# Fitting a nanobody to a CHC2-type zinc finger protein

A surface that mixes aromatic rings with charged and polar groups poses a chemical problem: a binder must cover the rings while compensating any polar group that it takes out of water. The site considered here, on a zinc finger CHC2-type domain-containing protein from *Anaerobutyricum hallii*, was such a surface, and the binder was a nanobody.

Target sequence: MLLFNDEDKRELLEEVSIYNVCDFLGIEYQNAGCRKSILCPDHLNHNDQHYGSCFIYENTNTAHCFVCNKSFDTIDLLRLNGYGYYDALCQLANLSGSLSRFEKQPDKNNFGYPT

Starting nanobody: QVQLVESGGGLVQAGGSLRLSCAASGFTLDDYDVAWYRQAPGKEREWVAAISAFGDGSRYADSVKGRFTISRDNAKNTVYLQMNSLKPEDTAVYYCNVFEATNTGKVINYWGQGTQVTVSA

Predicted starting complex, target first:
């Protein structure tokens, strides 16, 4: 069973590149000078059909949409593309290539086993 | 210590042109993405255009594409919005915004006071 504490979430947000998530989701990005741009991932709020109201910021691993005035992390991208919160974390863990870090056992064996 | 000052607004007839300026003091604009927004009376603020740091990546809202041009003059620490073929629908207060997400988790988000653009029919 994959379990995530707050530190695990922070690690996944730093380690899994927004570009890997875009590639997984089929989100195309275009050059915008020193930035890459994407269409706004929040399709419910506006009709962004061109190269983009949204810049990717590599140093924070986020995208910012100027129309919505909102920033999106990799969990947000997954959730806007049909993932529930837990499923989004599982998908980030899969993309990280290190699922075993998040495989945790319920603490039911108190005697004879270290925790 | 940090300021953004918009200028260049005014009253113009439909079909006319204006150039807005966003001048920065207290920091170097070159390092930041800059965006123009506008807000008409009774409407929400809407994005108009953005230019990437270092001056060569621009994006536009569909309503202004082909009519407006965003540009940067880093020697003057200034970003411009050239507005051509102005329409009454372009009437609004125009704001510049400096945006950068930092690796420390802080978002740099400075706004100017705005400059009024009024386009008469």

Residues are numbered sequentially along each chain, not by an antibody convention. All structures and outcomes were computed predictions rather than laboratory measurements.

Initially, binder D33 in CDR1 formed a salt bridge with target R35 and a hydrogen bond with target Y57. Binder A35, Y37, W47 and A50 gathered around target F66, while binder R59 lay against target F55. In CDR3, F99 met target Y57 and H64, and A101 met target T60. Each round was compared with the parent, the best design up to that point.

## Round 1: F99R

The replacement F99R in CDR3 was predicted to make binding far looser. Phenylalanine had rested against target Y57 and H64, whereas the arginine variant could not be placed reliably. A flexible, charged chain was presumably a poor substitute for a flat ring between these neighbors. The parent was kept.

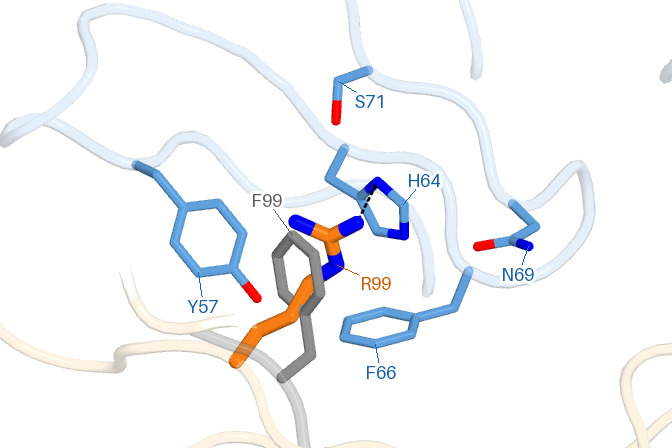
F99R is shown near target Y57, H64 and F66, with the old side chain gray, the new one orange and target residues blue. Dashes in these pictures mark polar contacts in a single prediction; a bond that most other predictions lack is treated as absent in the text.

## Round 2: S52E

S52E in CDR2 probably gave a worse binder, according to the prediction. Serine had only grazed target C34, and the glutamate variant had no dependable bound structure, so contacts could not explain the loss. The parent stayed.

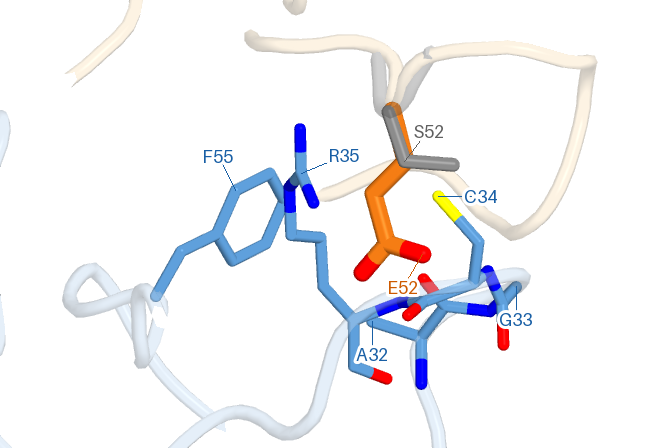
S52E is shown near target C34, R35 and F55, with the variant laid onto the earlier design's pose.

## Round 3: S52L and F99Y

The predicted effect of S52L with F99Y was an improvement. Where serine had made little contact, leucine reached target R35, F55 and F66, plausibly covering nonpolar surface. Tyrosine retained the ring contacts with target Y57 and H64 and added a hydrogen bond to target S71.

The binder also shifted, and its D56 engaged target G33 and the backbone of C34. Neither replacement could be credited alone, and both entered the new parent.

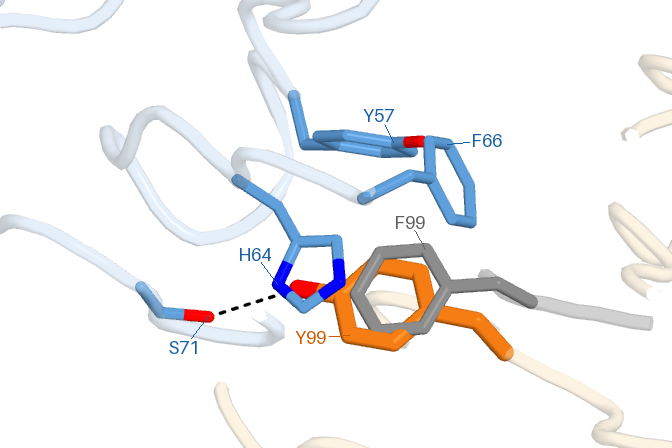
F99Y is shown with target Y57, H64, F66 and S71.

## Round 4: A53D

A53D in CDR2 was expected to weaken binding. The alanine backbone had hydrogen-bonded to target R35; aspartate formed a salt bridge with it instead, and binder L52 lost contact with target F66. The ion pair may not have repaid the cost of dehydrating a carboxylate and disturbing the neighboring leucine. The replacement was dropped.

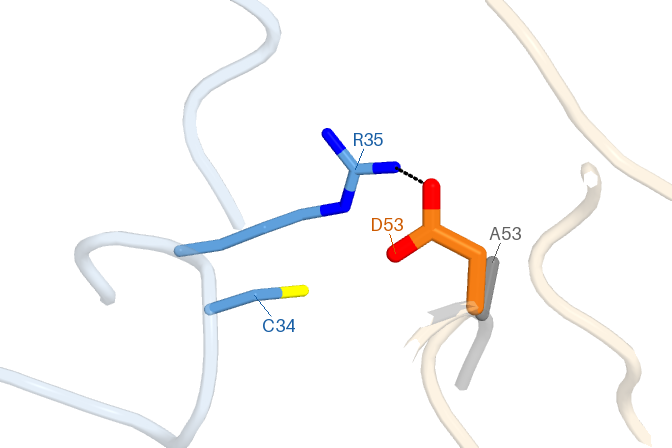
A53D is shown beside target C34 and R35.

## Round 5: V107P

With V107P in CDR3, the nanobody was predicted to bind more tightly. Valine had made no consistent contact, but proline settled against target S71, although binder A101 lost a backbone hydrogen bond to target N59. Proline restricts backbone motion, so it may also have steadied the loop. This design became the parent.

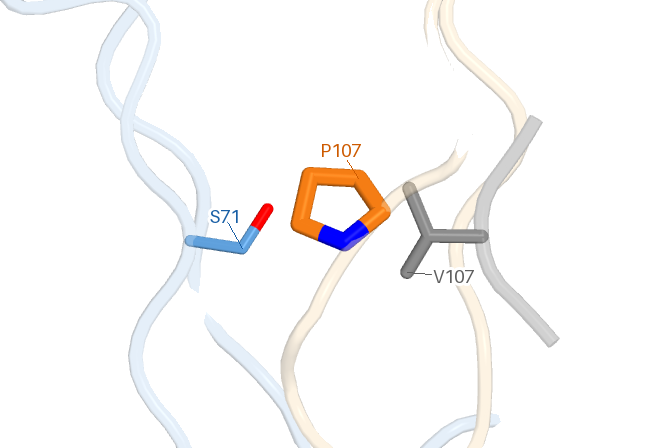
V107P is shown beside target S71, with the old binder laid onto the new pose.

## Round 6: L52S and N103L

L52S with N103L was modelled as a probably worse binder. Serine traded leucine's contacts with target R35, F55 and F66 for a hydrogen bond to the target A32 backbone. In CDR3, L103 lay on target T60, which asparagine had only brushed.

The binder moved, breaking the salt bridge from its D56 to target R35 and pulling its P107 off target S71. Lost nonpolar coverage was a plausible cause, though the replacements were not separated. The parent was retained.

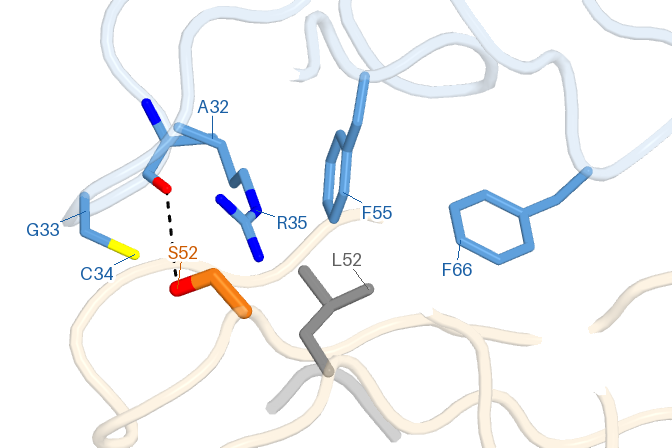
L52S is shown with target A32, R35, F55 and F66.

## Round 7: Y99E and N109S

The computed effect of Y99E with N109S, both in CDR3, was a large reduction in binding. Tyrosine had lain against target Y57, H64 and F66, while glutamate offered just a hydrogen bond to H64. Serine gave up asparagine's faint contact with target N69. Removal of the ring seemed the likelier cause, consistent with round 1. Neither replacement was kept.

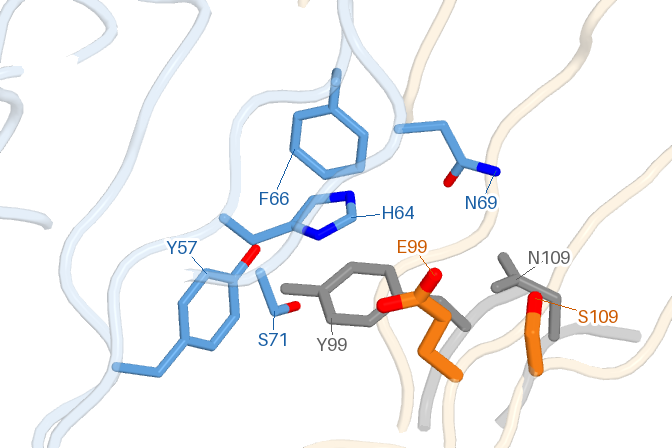
Y99E and N109S are shown near target Y57, H64, F66 and N69.

## Round 8: Y99F and N103R

Y99F with N103R was expected to strengthen binding. Phenylalanine preserved the contacts with target Y57, H64 and F66. Asparagine had scarcely reached target E14 and T60, but the longer arginine lay against both and hydrogen-bonded to the target N59 backbone. Its positive charge may have suited the acidic E14, although no salt bridge appeared. The gain belonged to the pair, and both were carried into the new parent.

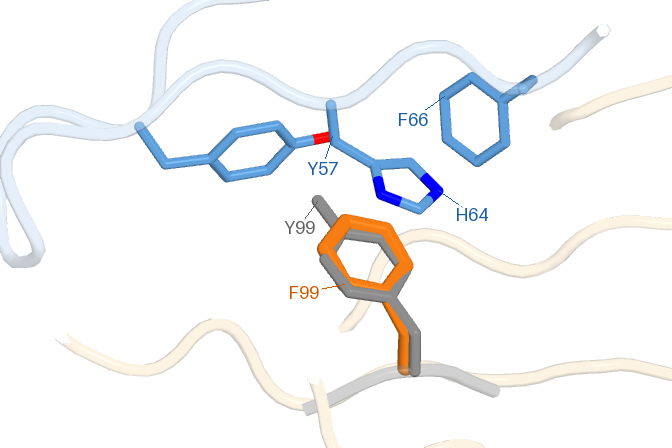
Y99F is shown with target Y57, H64 and F66.

## Round 9: F99Y and T104L

After F99Y and T104L in CDR3, binding was predicted to be looser. The ring at 99 kept target Y57 and H64 but lost F66. Threonine had been marginally in touch with target D73, whereas leucine lay on target L13. That new hydrophobic contact apparently did not offset the costs, whichever replacement imposed them. The parent stayed.

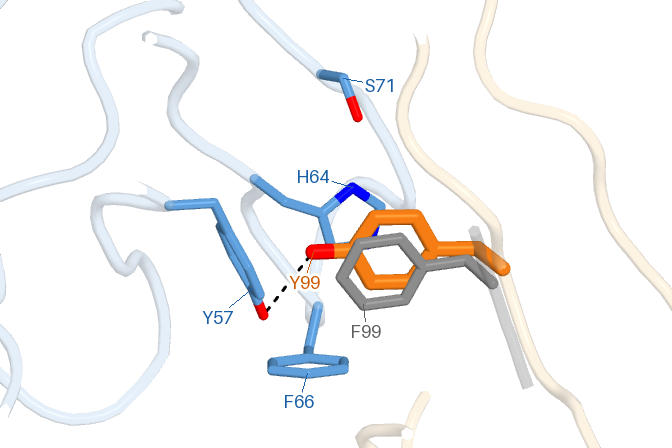
F99Y is shown with target Y57, H64, F66 and S71.

## Round 10: A53D and F99Y

A53D with F99Y was modelled as probably a much worse binder. Aspartate again exchanged a backbone hydrogen bond to target R35 for a salt bridge. Tyrosine kept the ring contacts and hydrogen-bonded to target S71, but binder D33 and L52 both left target F66. Round 4 implicated the aspartate, while tyrosine's share remained uncertain. Both were discarded.

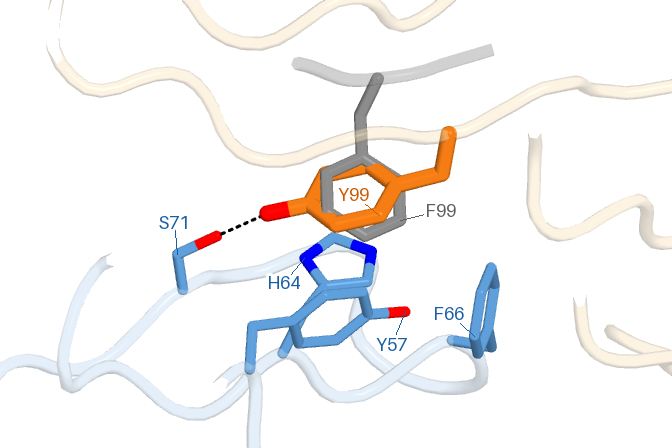
F99Y is shown near target Y57, H64, F66 and S71.

## Round 11: A50V and L52D

The predicted effect of A50V with L52D in CDR2 was a reduction in binding. Valine added target F55 to alanine's contact with target F66. Aspartate abandoned leucine's place against target R35, F55 and F66, instead touching target C34 and hydrogen-bonding to its backbone. Binder A53 also lost its bond to target R35. As in round 6, a polar residue seemed a poor substitute for leucine, though valine's effect was not isolated. The parent was kept.

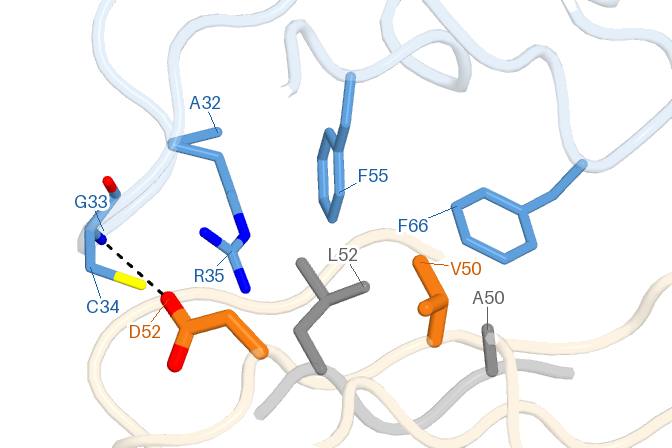
L52D and A50V are shown with target C34, R35, F55 and F66.

## Round 12: N97D and F99Y

N97D with F99Y in CDR3 was expected to weaken binding greatly. Position 97 only skimmed target N69 before and after. Tyrosine retained the ring contacts and added hydrogen bonds to target H64 and N69. Farther along the loop, however, A101 left target T60, and R103 left target E14 and T60. The added charge or hydroxyl may have displaced the loop, and neither was carried forward.

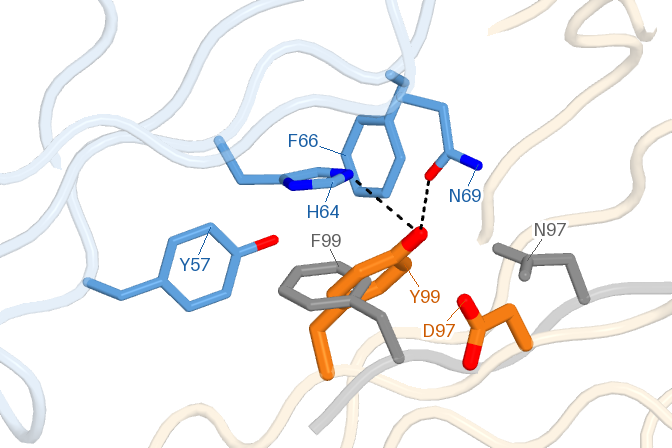
F99Y and N97D are shown near target Y57, H64, F66 and N69.

## Round 13: D56E and G105V

With D56E in CDR2 and G105V in CDR3, the nanobody was predicted to bind more loosely. Glutamate kept the salt bridge to target R35 and contact with target C34, but lost aspartate's hydrogen bond to the C34 backbone and its fit against target G33 and R35. Valine pressed on target D73, which glycine had only grazed. Binder R103 also left target E14.

The longer acid may have preserved the charge while spoiling the geometry, though valine could have contributed. The parent stayed.

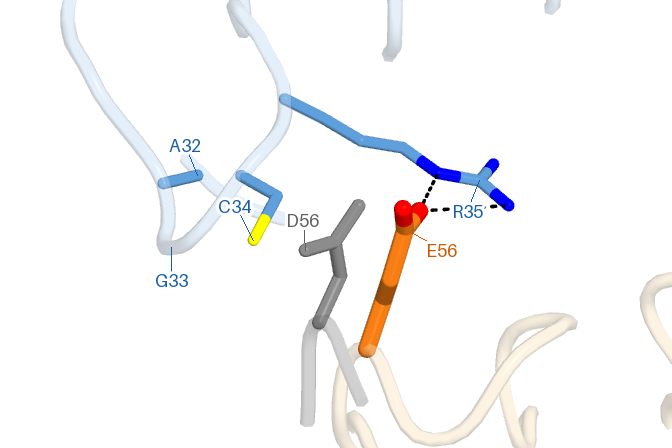
D56E is shown with target G33, C34 and R35.

## Round 14: D33Q and G105Y

D33Q in CDR1 with G105Y in CDR3 probably gave a far worse binder, as modelled. Neutral glutamine still touched target F66 but lost aspartate's salt bridge to target R35 and hydrogen bond to target Y57. Tyrosine found no stable partner, whereas glycine had lightly touched target T62, S71, F72 and D73. Binder L52 and A53 also lost their hold on target R35. The missing charge was a likely cause, but added bulk could not be excluded. Both were dropped.

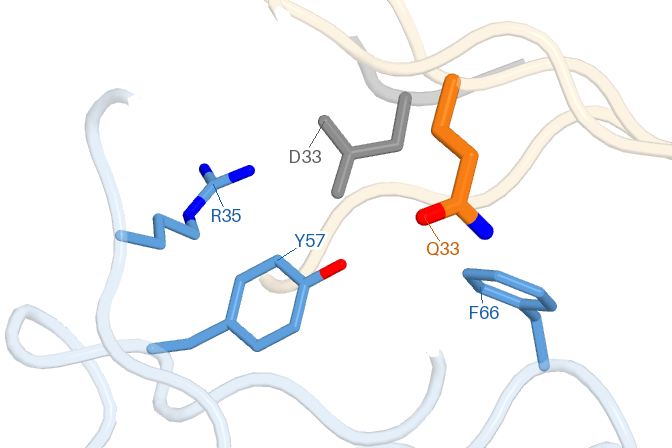
D33Q is shown with target R35, Y57 and F66.

## Round 15: D56W and F99M

The computed effect of D56W with F99M was a large reduction in binding. Aspartate had engaged target G33, C34 and R35, and phenylalanine target Y57, H64 and F66. The variant yielded no trustworthy complex, so the separate costs of removing the acid and the ring at 99 were unknown. The parent was retained.

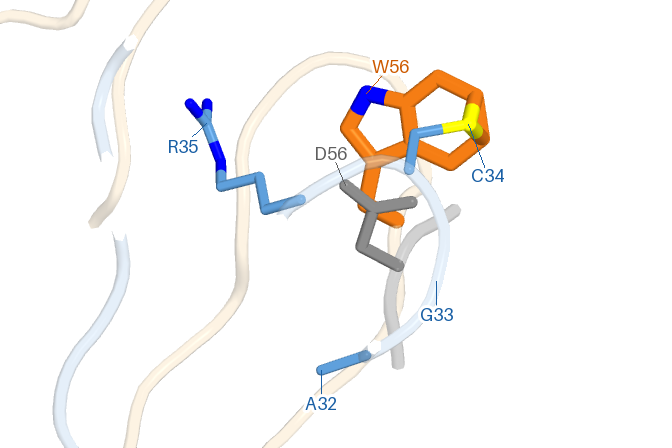
D56W is shown near target G33, C34 and R35.

## Round 16: F99W

F99W was expected to weaken binding. Tryptophan met the same target residues as phenylalanine, Y57, H64 and F66, so the contacts did not explain the difference. The larger ring may simply have fitted less comfortably. The parent was kept.

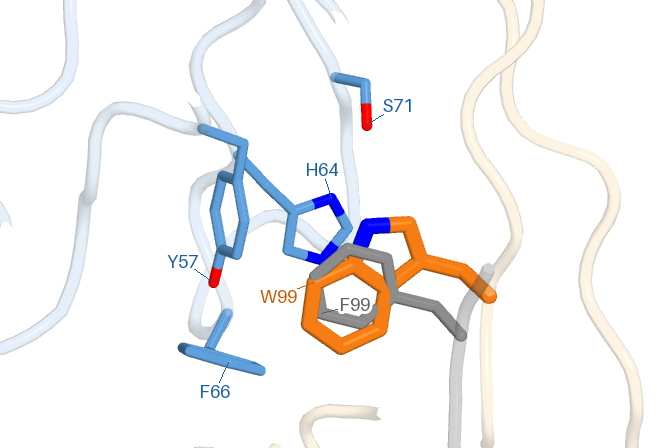
F99W is shown with target Y57, H64, F66 and S71.

## What the target asked of a binder

The best design was that of round 8, which differed from the start by S52L, N103R and V107P. It was predicted to bind far better than the starting nanobody, with a confidently modelled interface.

Final nanobody: QVQLVESGGGLVQAGGSLRLSCAASGFTLDDYDVAWYRQAPGKEREWVAAILAFGDGSRYADSVKGRFTISRDNAKNTVYLQMNSLKPEDTAVYYCNVFEATRTGKPINYWGQGTQVTVSA

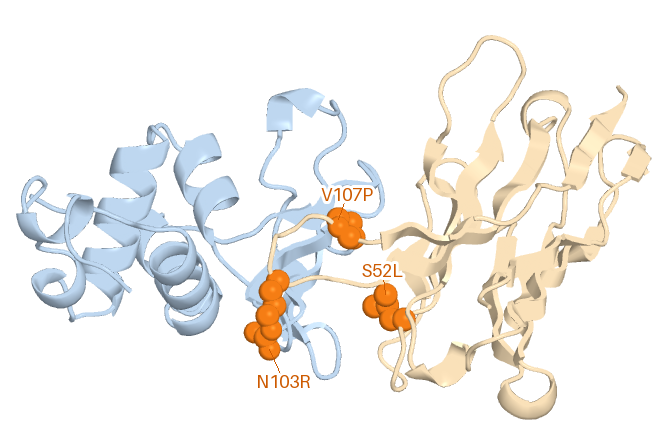
The final complex is shown with the target pale blue, the binder pale orange and the side chains that differ from the start as orange spheres.

The predictions favored nonpolar coverage of the target's rings. Binder A35, W47, A50 and L52 surrounded target F66, whose backbone hydrogen-bonded to binder Y37, and the leucine also reached target F55 and R35. Position 99 did best with phenylalanine against target Y57, H64 and F66. Arginine and tryptophan each fared worse there, while tyrosine appeared workable but was never tested alone.

Around target R35, the predictions favored precisely placed acids: aspartates at binder 33 and 56, each combining a salt bridge with a hydrogen bond, alongside alanine at 53. In CDR3, they favored proline at 107 against target S71 and, on less direct evidence, arginine at 103 reaching target E14, N59 and T60.

They argued against acids at binder 52 or 53 and charge at 99, and more tentatively against an acid at 97 or added bulk at 56, 104 and 105. A new salt bridge or hydrogen bond was generally a poor bargain when it came at the expense of existing packing.